The target was thioredoxin: MTDSTPPESTGDGPTTRSPVELTDGTDYDDLLATHDLVLLEFVTSGCGICASMEPVLGAVARSAPGVVATVNAGLVPDLTAEFDVRSVPTLVVLRDGEAVARFDDGFQQADTLVDALEAHAAQ

The starting design was a 94-residue helical minibinder: NRRARLIVRIMEIILRILLRLLEIVERYGDEEIIRRMRNYVEGQRLMYEYYRRLEEEGKFNDPEDQDDVIRFTIRIIRMVIDALREMIRRRRNQ

This is the structural model for those sequences.
């Protein structure tokens, strides 16, 4: 499928957004080409704290500006190195492709992530 | 919110069950299965503690947030069942 329809963002239609799963660097490049504010989570298989982040990231995706994405660090070694990911989950707020906030110390609450996204949405 | 309170109560019950299952897995599972089960129990514990606090503060009222937590809980149960099935399969093959 080469065509995807983004959620409609009119003031009257319900739109449920969910985190986007990235599978390679091309998916990452495509995401940055279409979104100027991104919360990116690096994960690995078997990460219990990463699994616990899933409902939190769902809430963030619905309530915050920008787009939420996840990526398995093992699938993107160049990105993993670029962001110096040494533990998971690592979450990075990207504005116009540049890291403006980082969380790599474990479980994060939705309010913390929403506040980080809102702080950079007006820029 | 009555639905939120019910979800949190069910999460607590599931956590207690998972802790009992972990005791069994630690006796009979190999190191990989034990590690997987510990990770799942930790995920359930973090989620229970977080959403219990949100419910107590009146911050767990959005039905979509509640639906996500239910889906997570179902996913944890499936992951636990898969780990238990694998443990049984490995013991049968030895």
């Amino acid at each position: 499928m080469t065509d995807s329809t983004p959620p409609e963002s009119t003031g009257d239609g319900p739109t449920t957004r969910s985190p986007v799963e990235l599978t390679d660097g091309t998916d990452y490049d495509d995401l940055l080409a279409t979104h100027d504010l991104v919360l990116l989570e690096f994960v690995t298989s078997g990460c219990g704290i990463c699994a616990s982040m899933e409902p939190v990231l769902g809430a963030v995706a619905r309530s915050a500006p920008g787009v939420v994405a996840t990526v398995n660090a093992g699938l993107v070694p160049d990105l993993t190195a670029e962001f110096d990911v040494r533990s998971v989950p690592t979450l990075v707020v990207l504005r116009d492709g540049e890291a403006v906030a980082r969380f790599d110390d474990g479980f994060q609450q939705a309010d913390t992530l929403v506040d980080a996204l809102e702080a950079h949405a007006a820029q | 919110n009555r639905r939120a309170r019910l979800i949190v109560r069910i999460m607590e019950i599931i956590l207690r069950i998972l802790l009992r299952l972990l005791e069994i897995v630690e006796r009979y599972g190999d190191e990989e299965i034990i590690r997987r089960m510990r990770n799942y129990v930790e995920g359930q514990r973090l989620m229970y503690e977080y959403y219990r606090r949100l419910e107590e503060e009146g911050k767990f009222n959005d039905p979509e947030d509640q639906d996500d937590v239910i889906r997570f809980t179902i996913r944890i149960i499936r992951m636990v069942i898969d780990a238990l099935r694998e443990m049984i399969r490995r013991r049968r093959n030895q």

The site centred on the thioredoxin helix running from Gly48 to Arg62, with Gly46 and Cys47 in the preceding loop and Phe107, Gln109, Ala110 and Asp111 alongside. The binder's second helix lay across a largely nonpolar surface that included target Ile49, Pro55, Val56 and Phe107. Its third helix also met Pro55 and formed salt bridges with target Glu54 and Arg62. All structures here were modelled, and the binding outcomes were predicted from them rather than measured.

## Step 1: Lys59Tyr

Lys59, in a binder loop, only grazed target Asp111. Replacing it with tyrosine was predicted to be neutral, so the starting design remained the incumbent. The tyrosine found no steady partner, which suggests that neither side chain contributed much from this peripheral position.

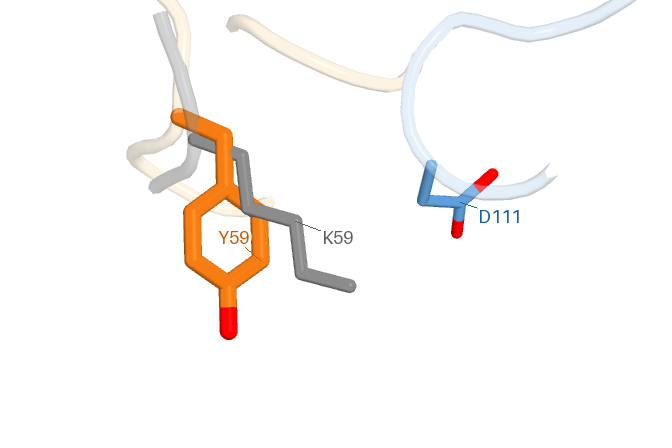
Lys59Tyr is shown near target Asp111, with the old side chain in gray, the new one in orange and the target in blue. The close-ups each come from a single predicted structure, whose polar contacts are dashed; some don't hold up in repeat predictions, and the text doesn't count them.

## Step 2: Arg75Lys

On the binder's third helix, Arg75 formed a salt bridge with target Glu54. Lysine here was predicted to be beneficial and was carried forward. It kept the salt bridge and also packed against target Ala51 and Glu54. The shorter side chain probably fitted closer to the target helix while supplying the same charge.

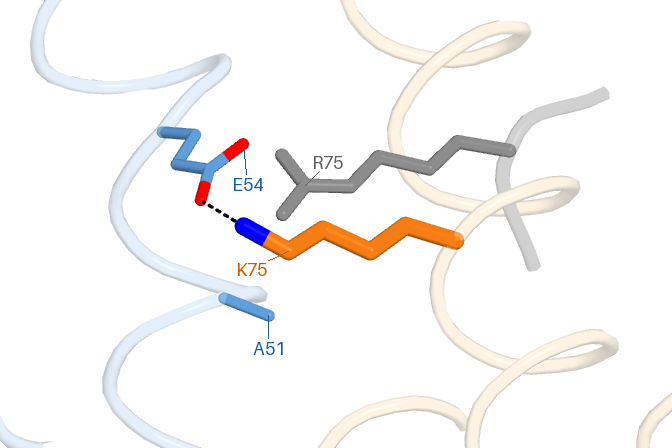
Arg75Lys is shown with target Ala51 and Glu54.

## Step 3: Tyr51Trp

Binder Tyr51, on the second helix, rested against target Pro55. The substitution to tryptophan was predicted to be beneficial, making Tyr51Trp/Arg75Lys the incumbent. The indole reached target Val56 as well as Pro55, and likely covered more of this nonpolar patch. Other contacts shifted too: binder Ile76 picked up target Ala51, while binder Met47 left target Phe107.

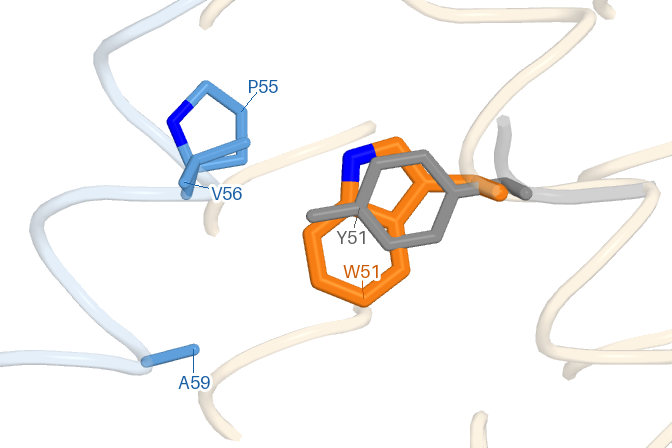
Tyr51Trp is shown with target Pro55, Val56 and Ala59.

## Step 4: Phe72His

Phe72, on the binder's third helix, lay against target Glu54 and Pro55. Histidine in its place was predicted to be deleterious. It touched target Ala51, Ser52 and Pro55 and hydrogen-bonded to the backbone and side chain of Ser52, while binder Ile76 lost Ala51. Those bonds may not have repaid the cost of taking a polar ring out of water.

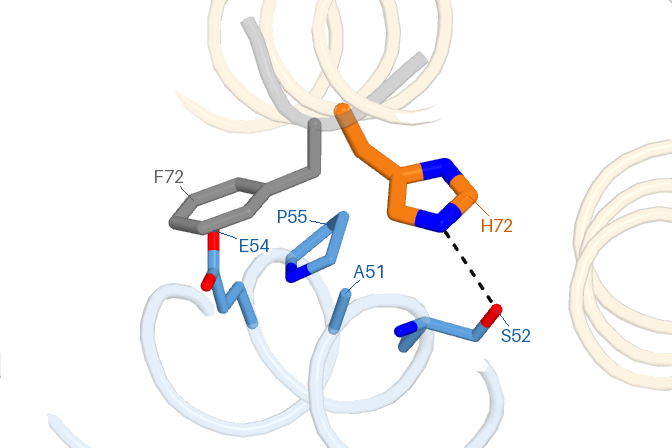
Phe72His appears beside target Ala51, Ser52, Glu54 and Pro55.

## Step 5: Tyr50Arg

From the binder's second helix, Tyr50 packed against target Val56, Phe107 and Gln109 and hydrogen-bonded to the backbone of Ala110. Arginine was predicted to be strongly deleterious. Of those contacts it kept only Val56, and binder Arg53 lost its hydrogen bond to target Gln109. A long, positively charged side chain was probably a poor match for this partly nonpolar surface.

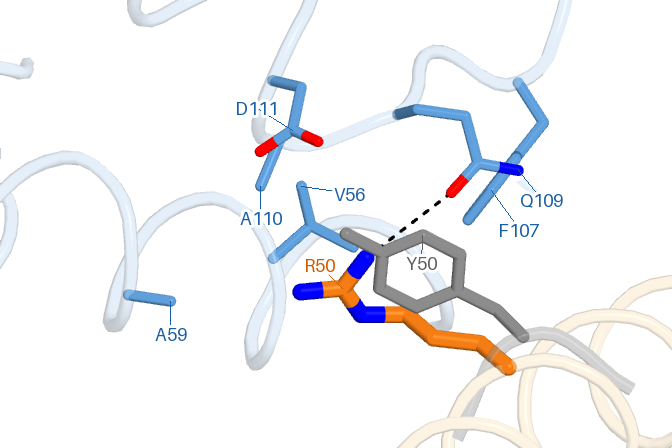
Tyr50Arg is shown with target Val56, Ala59, Phe107, Gln109, Ala110 and Asp111.

## Step 6: Tyr40Ala

Earlier in the same binder helix, Tyr40 leaned on target Gly46. Cutting it back to alanine was predicted to have a large deleterious effect. The alanine merely brushed target Gly48. Glycine leaves backbone exposed for a flat ring to lie on, and a methyl group was presumably too short to cover it.

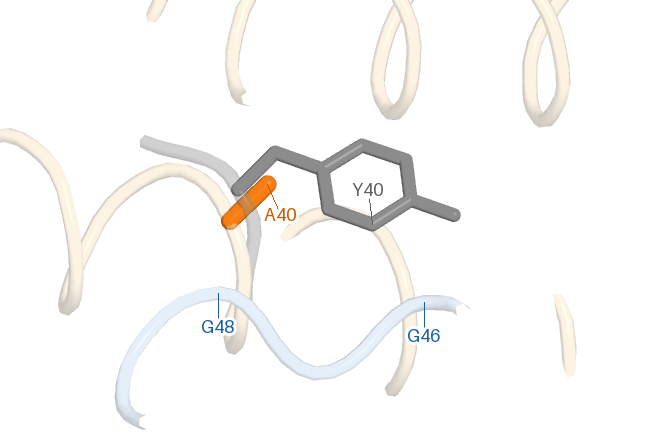
Tyr40Ala is shown with target Gly46 and Gly48.

## Step 7: Asp65Phe

Asp65, on the binder's third helix, made a salt bridge with target Arg62. Phenylalanine came out neutral in the prediction and was not kept. The ring settled on target Pro55, while binder Trp51 lost that contact amid other rearrangements. Gains and losses may have cancelled, with binder Glu64 and Asp68 still available to pair with the arginine.

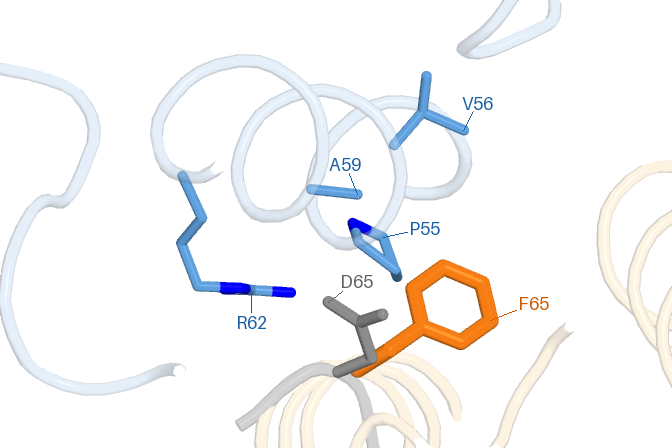
Asp65Phe appears with target Pro55, Val56, Ala59 and Arg62.

## Step 8: Trp51His

The incumbent's Trp51 covered target Pro55 and Val56. Exchanging it for histidine was predicted to be deleterious. The smaller, more polar ring hardly reached Pro55 and no longer met Val56. Together with the tyrosine comparison, this suggests that a broad nonpolar face suited the position.

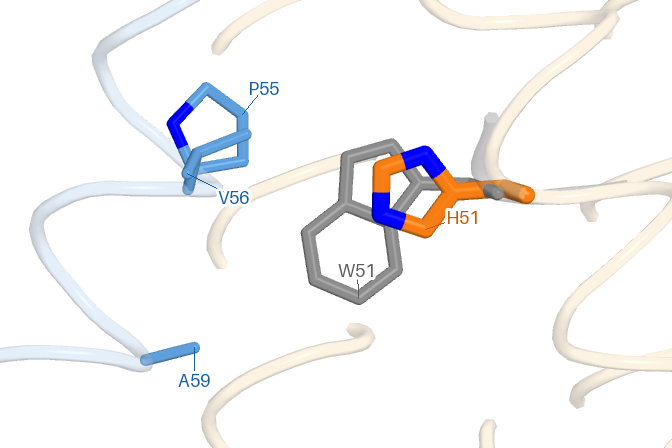
Trp51His is shown with target Pro55, Val56 and Ala59.

## Step 9: Tyr50Lys

Binder Tyr50 still sat against target Val56, Phe107 and Gln109, hydrogen-bonded to the Ala110 backbone. The predicted effect of lysine was strongly deleterious. The modelled complex was too uncertain for its contacts to be read, although the resemblance to the arginine outcome points to a poor tolerance of long cationic side chains here.

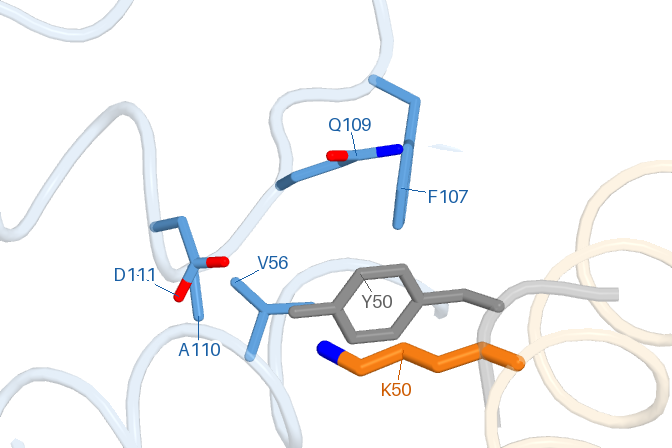
Tyr50Lys is shown with target Val56, Phe107, Gln109, Ala110 and Asp111.

## Step 10: Phe72Ala

This substitution removed the binder ring that lay on target Glu54 and Pro55. It was predicted to be beneficial, and Tyr51Trp/Phe72Ala/Arg75Lys became the incumbent. Alanine still touched Pro55, and binder Lys75 regained a salt bridge to Glu54 that had lapsed in the previous incumbent's model. A small nonpolar residue may have let the helices sit together more comfortably than either phenylalanine or histidine did.

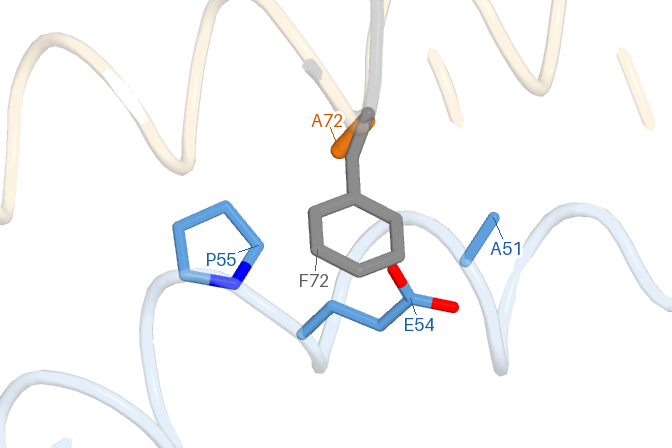
Phe72Ala appears beside target Ala51, Glu54 and Pro55.

## Step 11: Gly43Asn

Gly43, on the binder's second helix, made only glancing contact with target Gly48, Ile49 and Ser52. Asparagine was predicted to be deleterious. It packed against Gly48 and Ile49 and hydrogen-bonded to the Gly48 backbone, but binder Asn39 lost its own bond there. Binder Tyr40 and Glu42 also came away from target Gly46 and Ile49, respectively, so the added side chain seems to have displaced its neighbours.

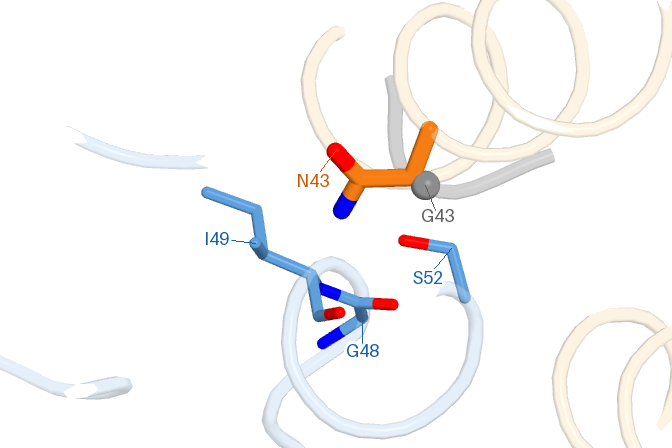
Gly43Asn is shown with target Gly48, Ile49 and Ser52.

## Step 12: Gly43Phe

The same binder glycine, facing target Gly48, Ile49 and Ser52, was next replaced by phenylalanine. This was predicted to be strongly deleterious. The ring contacted Gly48 and Ile49, but binder Asn39, Tyr40 and Glu42 lost the same contacts as with asparagine. The penalty grew with side-chain size, suggesting that glycine allowed a close approach to the target.

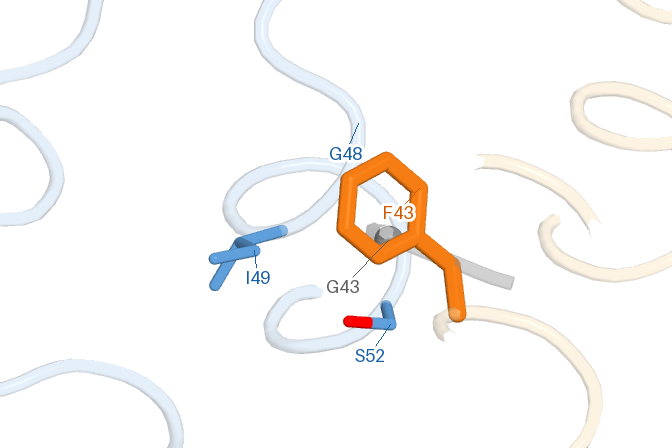
Gly43Phe is shown with target Gly48, Ile49 and Ser52.

## Step 13: Val69Ile

Val69, on the binder's third helix, touched target Pro55. Isoleucine was predicted to be neutral, and valine stayed. The Pro55 contact persisted, and binder Glu64 and Lys75 gained packing against target Thr16 and Ala51, respectively. There was apparently room for the extra carbon but little reward for it.

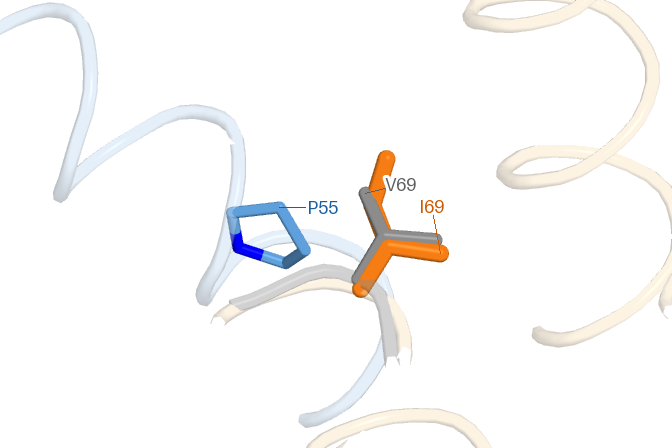
Val69Ile appears beside target Pro55.

## Step 14: Met47Gly

Met47 extended from the binder's second helix onto target Ser52 and Pro55. Removing its side chain was neutral in the prediction, leaving the incumbent in place. Glycine only skimmed target Ser52 and Phe107, while binder Trp51 recovered a contact with target Val56 that the incumbent's model lacked. That may have offset the loss, or the methionine may have contributed little.

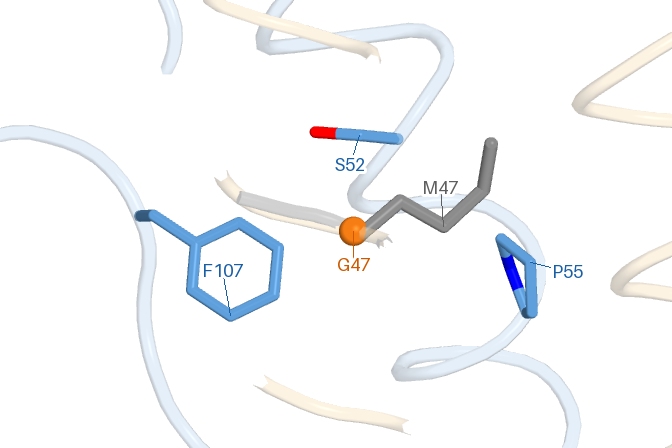
Met47Gly is shown with target Ser52, Pro55 and Phe107.

## Step 15: Arg91Leu

Near the end of the binder's third helix, Arg91 had no persistent contact with thioredoxin. Leucine was predicted to be neutral and was not adopted. It made no steady contact either, so the position was probably too remote for its charge to matter.

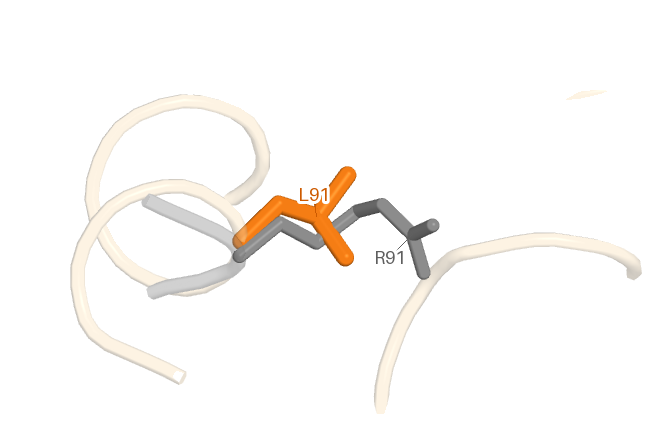
Arg91Leu is shown with no target residue near enough to draw.

## Step 16: Glu57Gln

Glu57, on the binder's second helix, likewise lacked a regular partner on the target. Glutamine left predicted binding essentially unchanged, and the incumbent stood. The amide also stayed unengaged, consistent with a position outside the interface.

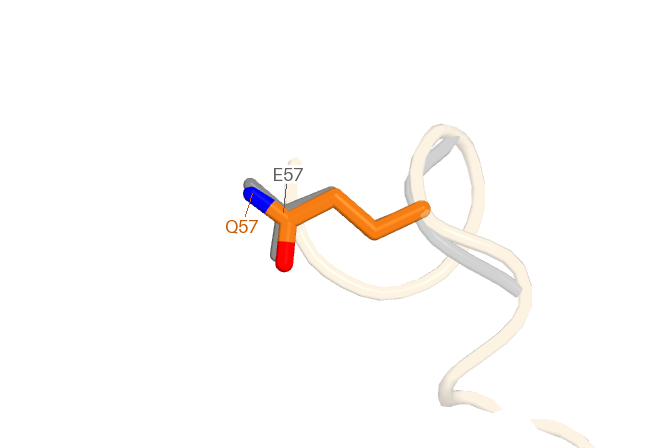
Glu57Gln appears without target residues, none being close enough to draw.

## Step 17: Tyr50Ser

Serine replaced the binder tyrosine that contacted target Val56, Phe107, Gln109 and the Ala110 backbone. The substitution was predicted to be neutral, so tyrosine was retained. Serine touched Phe107 and hydrogen-bonded to Gln109, perhaps compensating for the lost contacts. The ring thus appeared dispensable, at least in this incumbent, and the arginine and lysine penalties more likely reflected their charge or length.

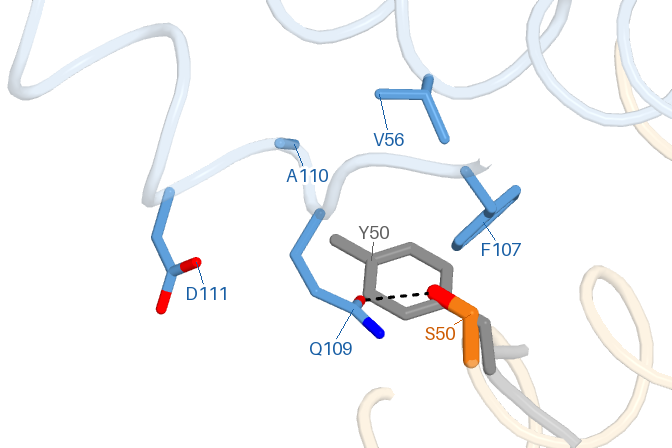
Tyr50Ser is shown with target Val56, Phe107, Gln109, Ala110 and Asp111.

## Step 18: Leu46Ile

Leu46, on the binder's second helix, spanned target Ile49 and Phe107. Its isomer isoleucine was predicted to be neutral and was not carried forward. It held Phe107 but lost Ile49, and the contacts do not explain why that loss cost so little.

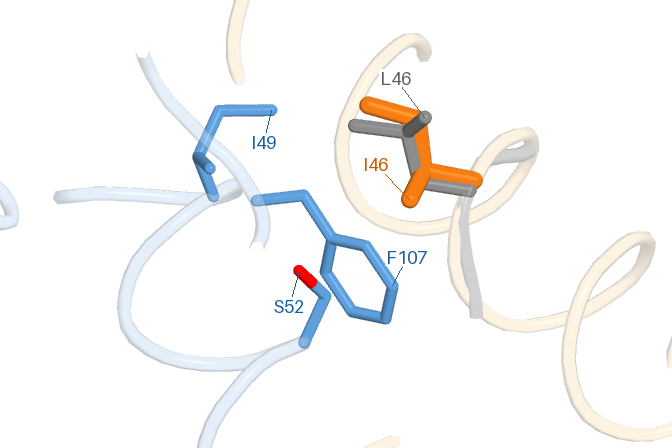
Leu46Ile appears with target Ile49, Ser52 and Phe107.

## The final design

The best design overall was Tyr51Trp/Phe72Ala/Arg75Lys, predicted to bind far better than the start and modelled with a confident interface.

Its sequence was: NRRARLIVRIMEIILRILLRLLEIVERYGDEEIIRRMRNYVEGQRLMYEYWRRLEEEGKFNDPEDQDDVIRATIKIIRMVIDALREMIRRRRNQ

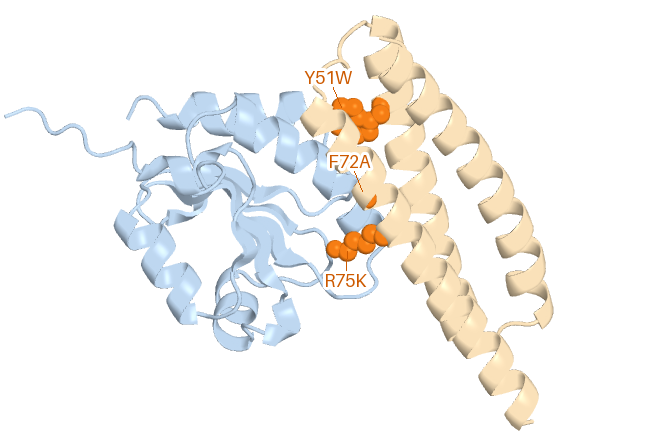
The whole final complex is shown with thioredoxin in pale blue, the binder in pale orange and the side chains that differ from the start as orange spheres.

## What thioredoxin wanted from a binder

The predictions favored two binder helices gathered around target Pro55, which was contacted by binder Met47, Trp51, Asp68, Val69 and Ala72. Within that group they preferred a broad aromatic at 51 and a small nonpolar residue at 72, and disfavored histidine at both. Position 47 tolerated glycine, and 69 tolerated isoleucine.

Near target Gly46 to Ile49, the models favored tyrosine over alanine at binder position 40, and glycine at 43, where added bulk made new contacts at its neighbours' expense. Beside target Phe107, binder position 46 accepted leucine or isoleucine, and position 50 accepted tyrosine or serine, both uncharged and able to hydrogen-bond. Arginine and lysine at 50 were strongly disfavored.

Among the charged contacts, the predictions preferred lysine to arginine at binder position 75, opposite target Glu54. Binder Asp62, Glu64, Asp65 and Asp68 surrounded target Arg62, though Asp65, the only one varied, was replaceable. Overall, the predictions favored side chains sized to the available space, and gave no reason to add a hydrogen bond if it meant burying a polar ring or crowding a close approach.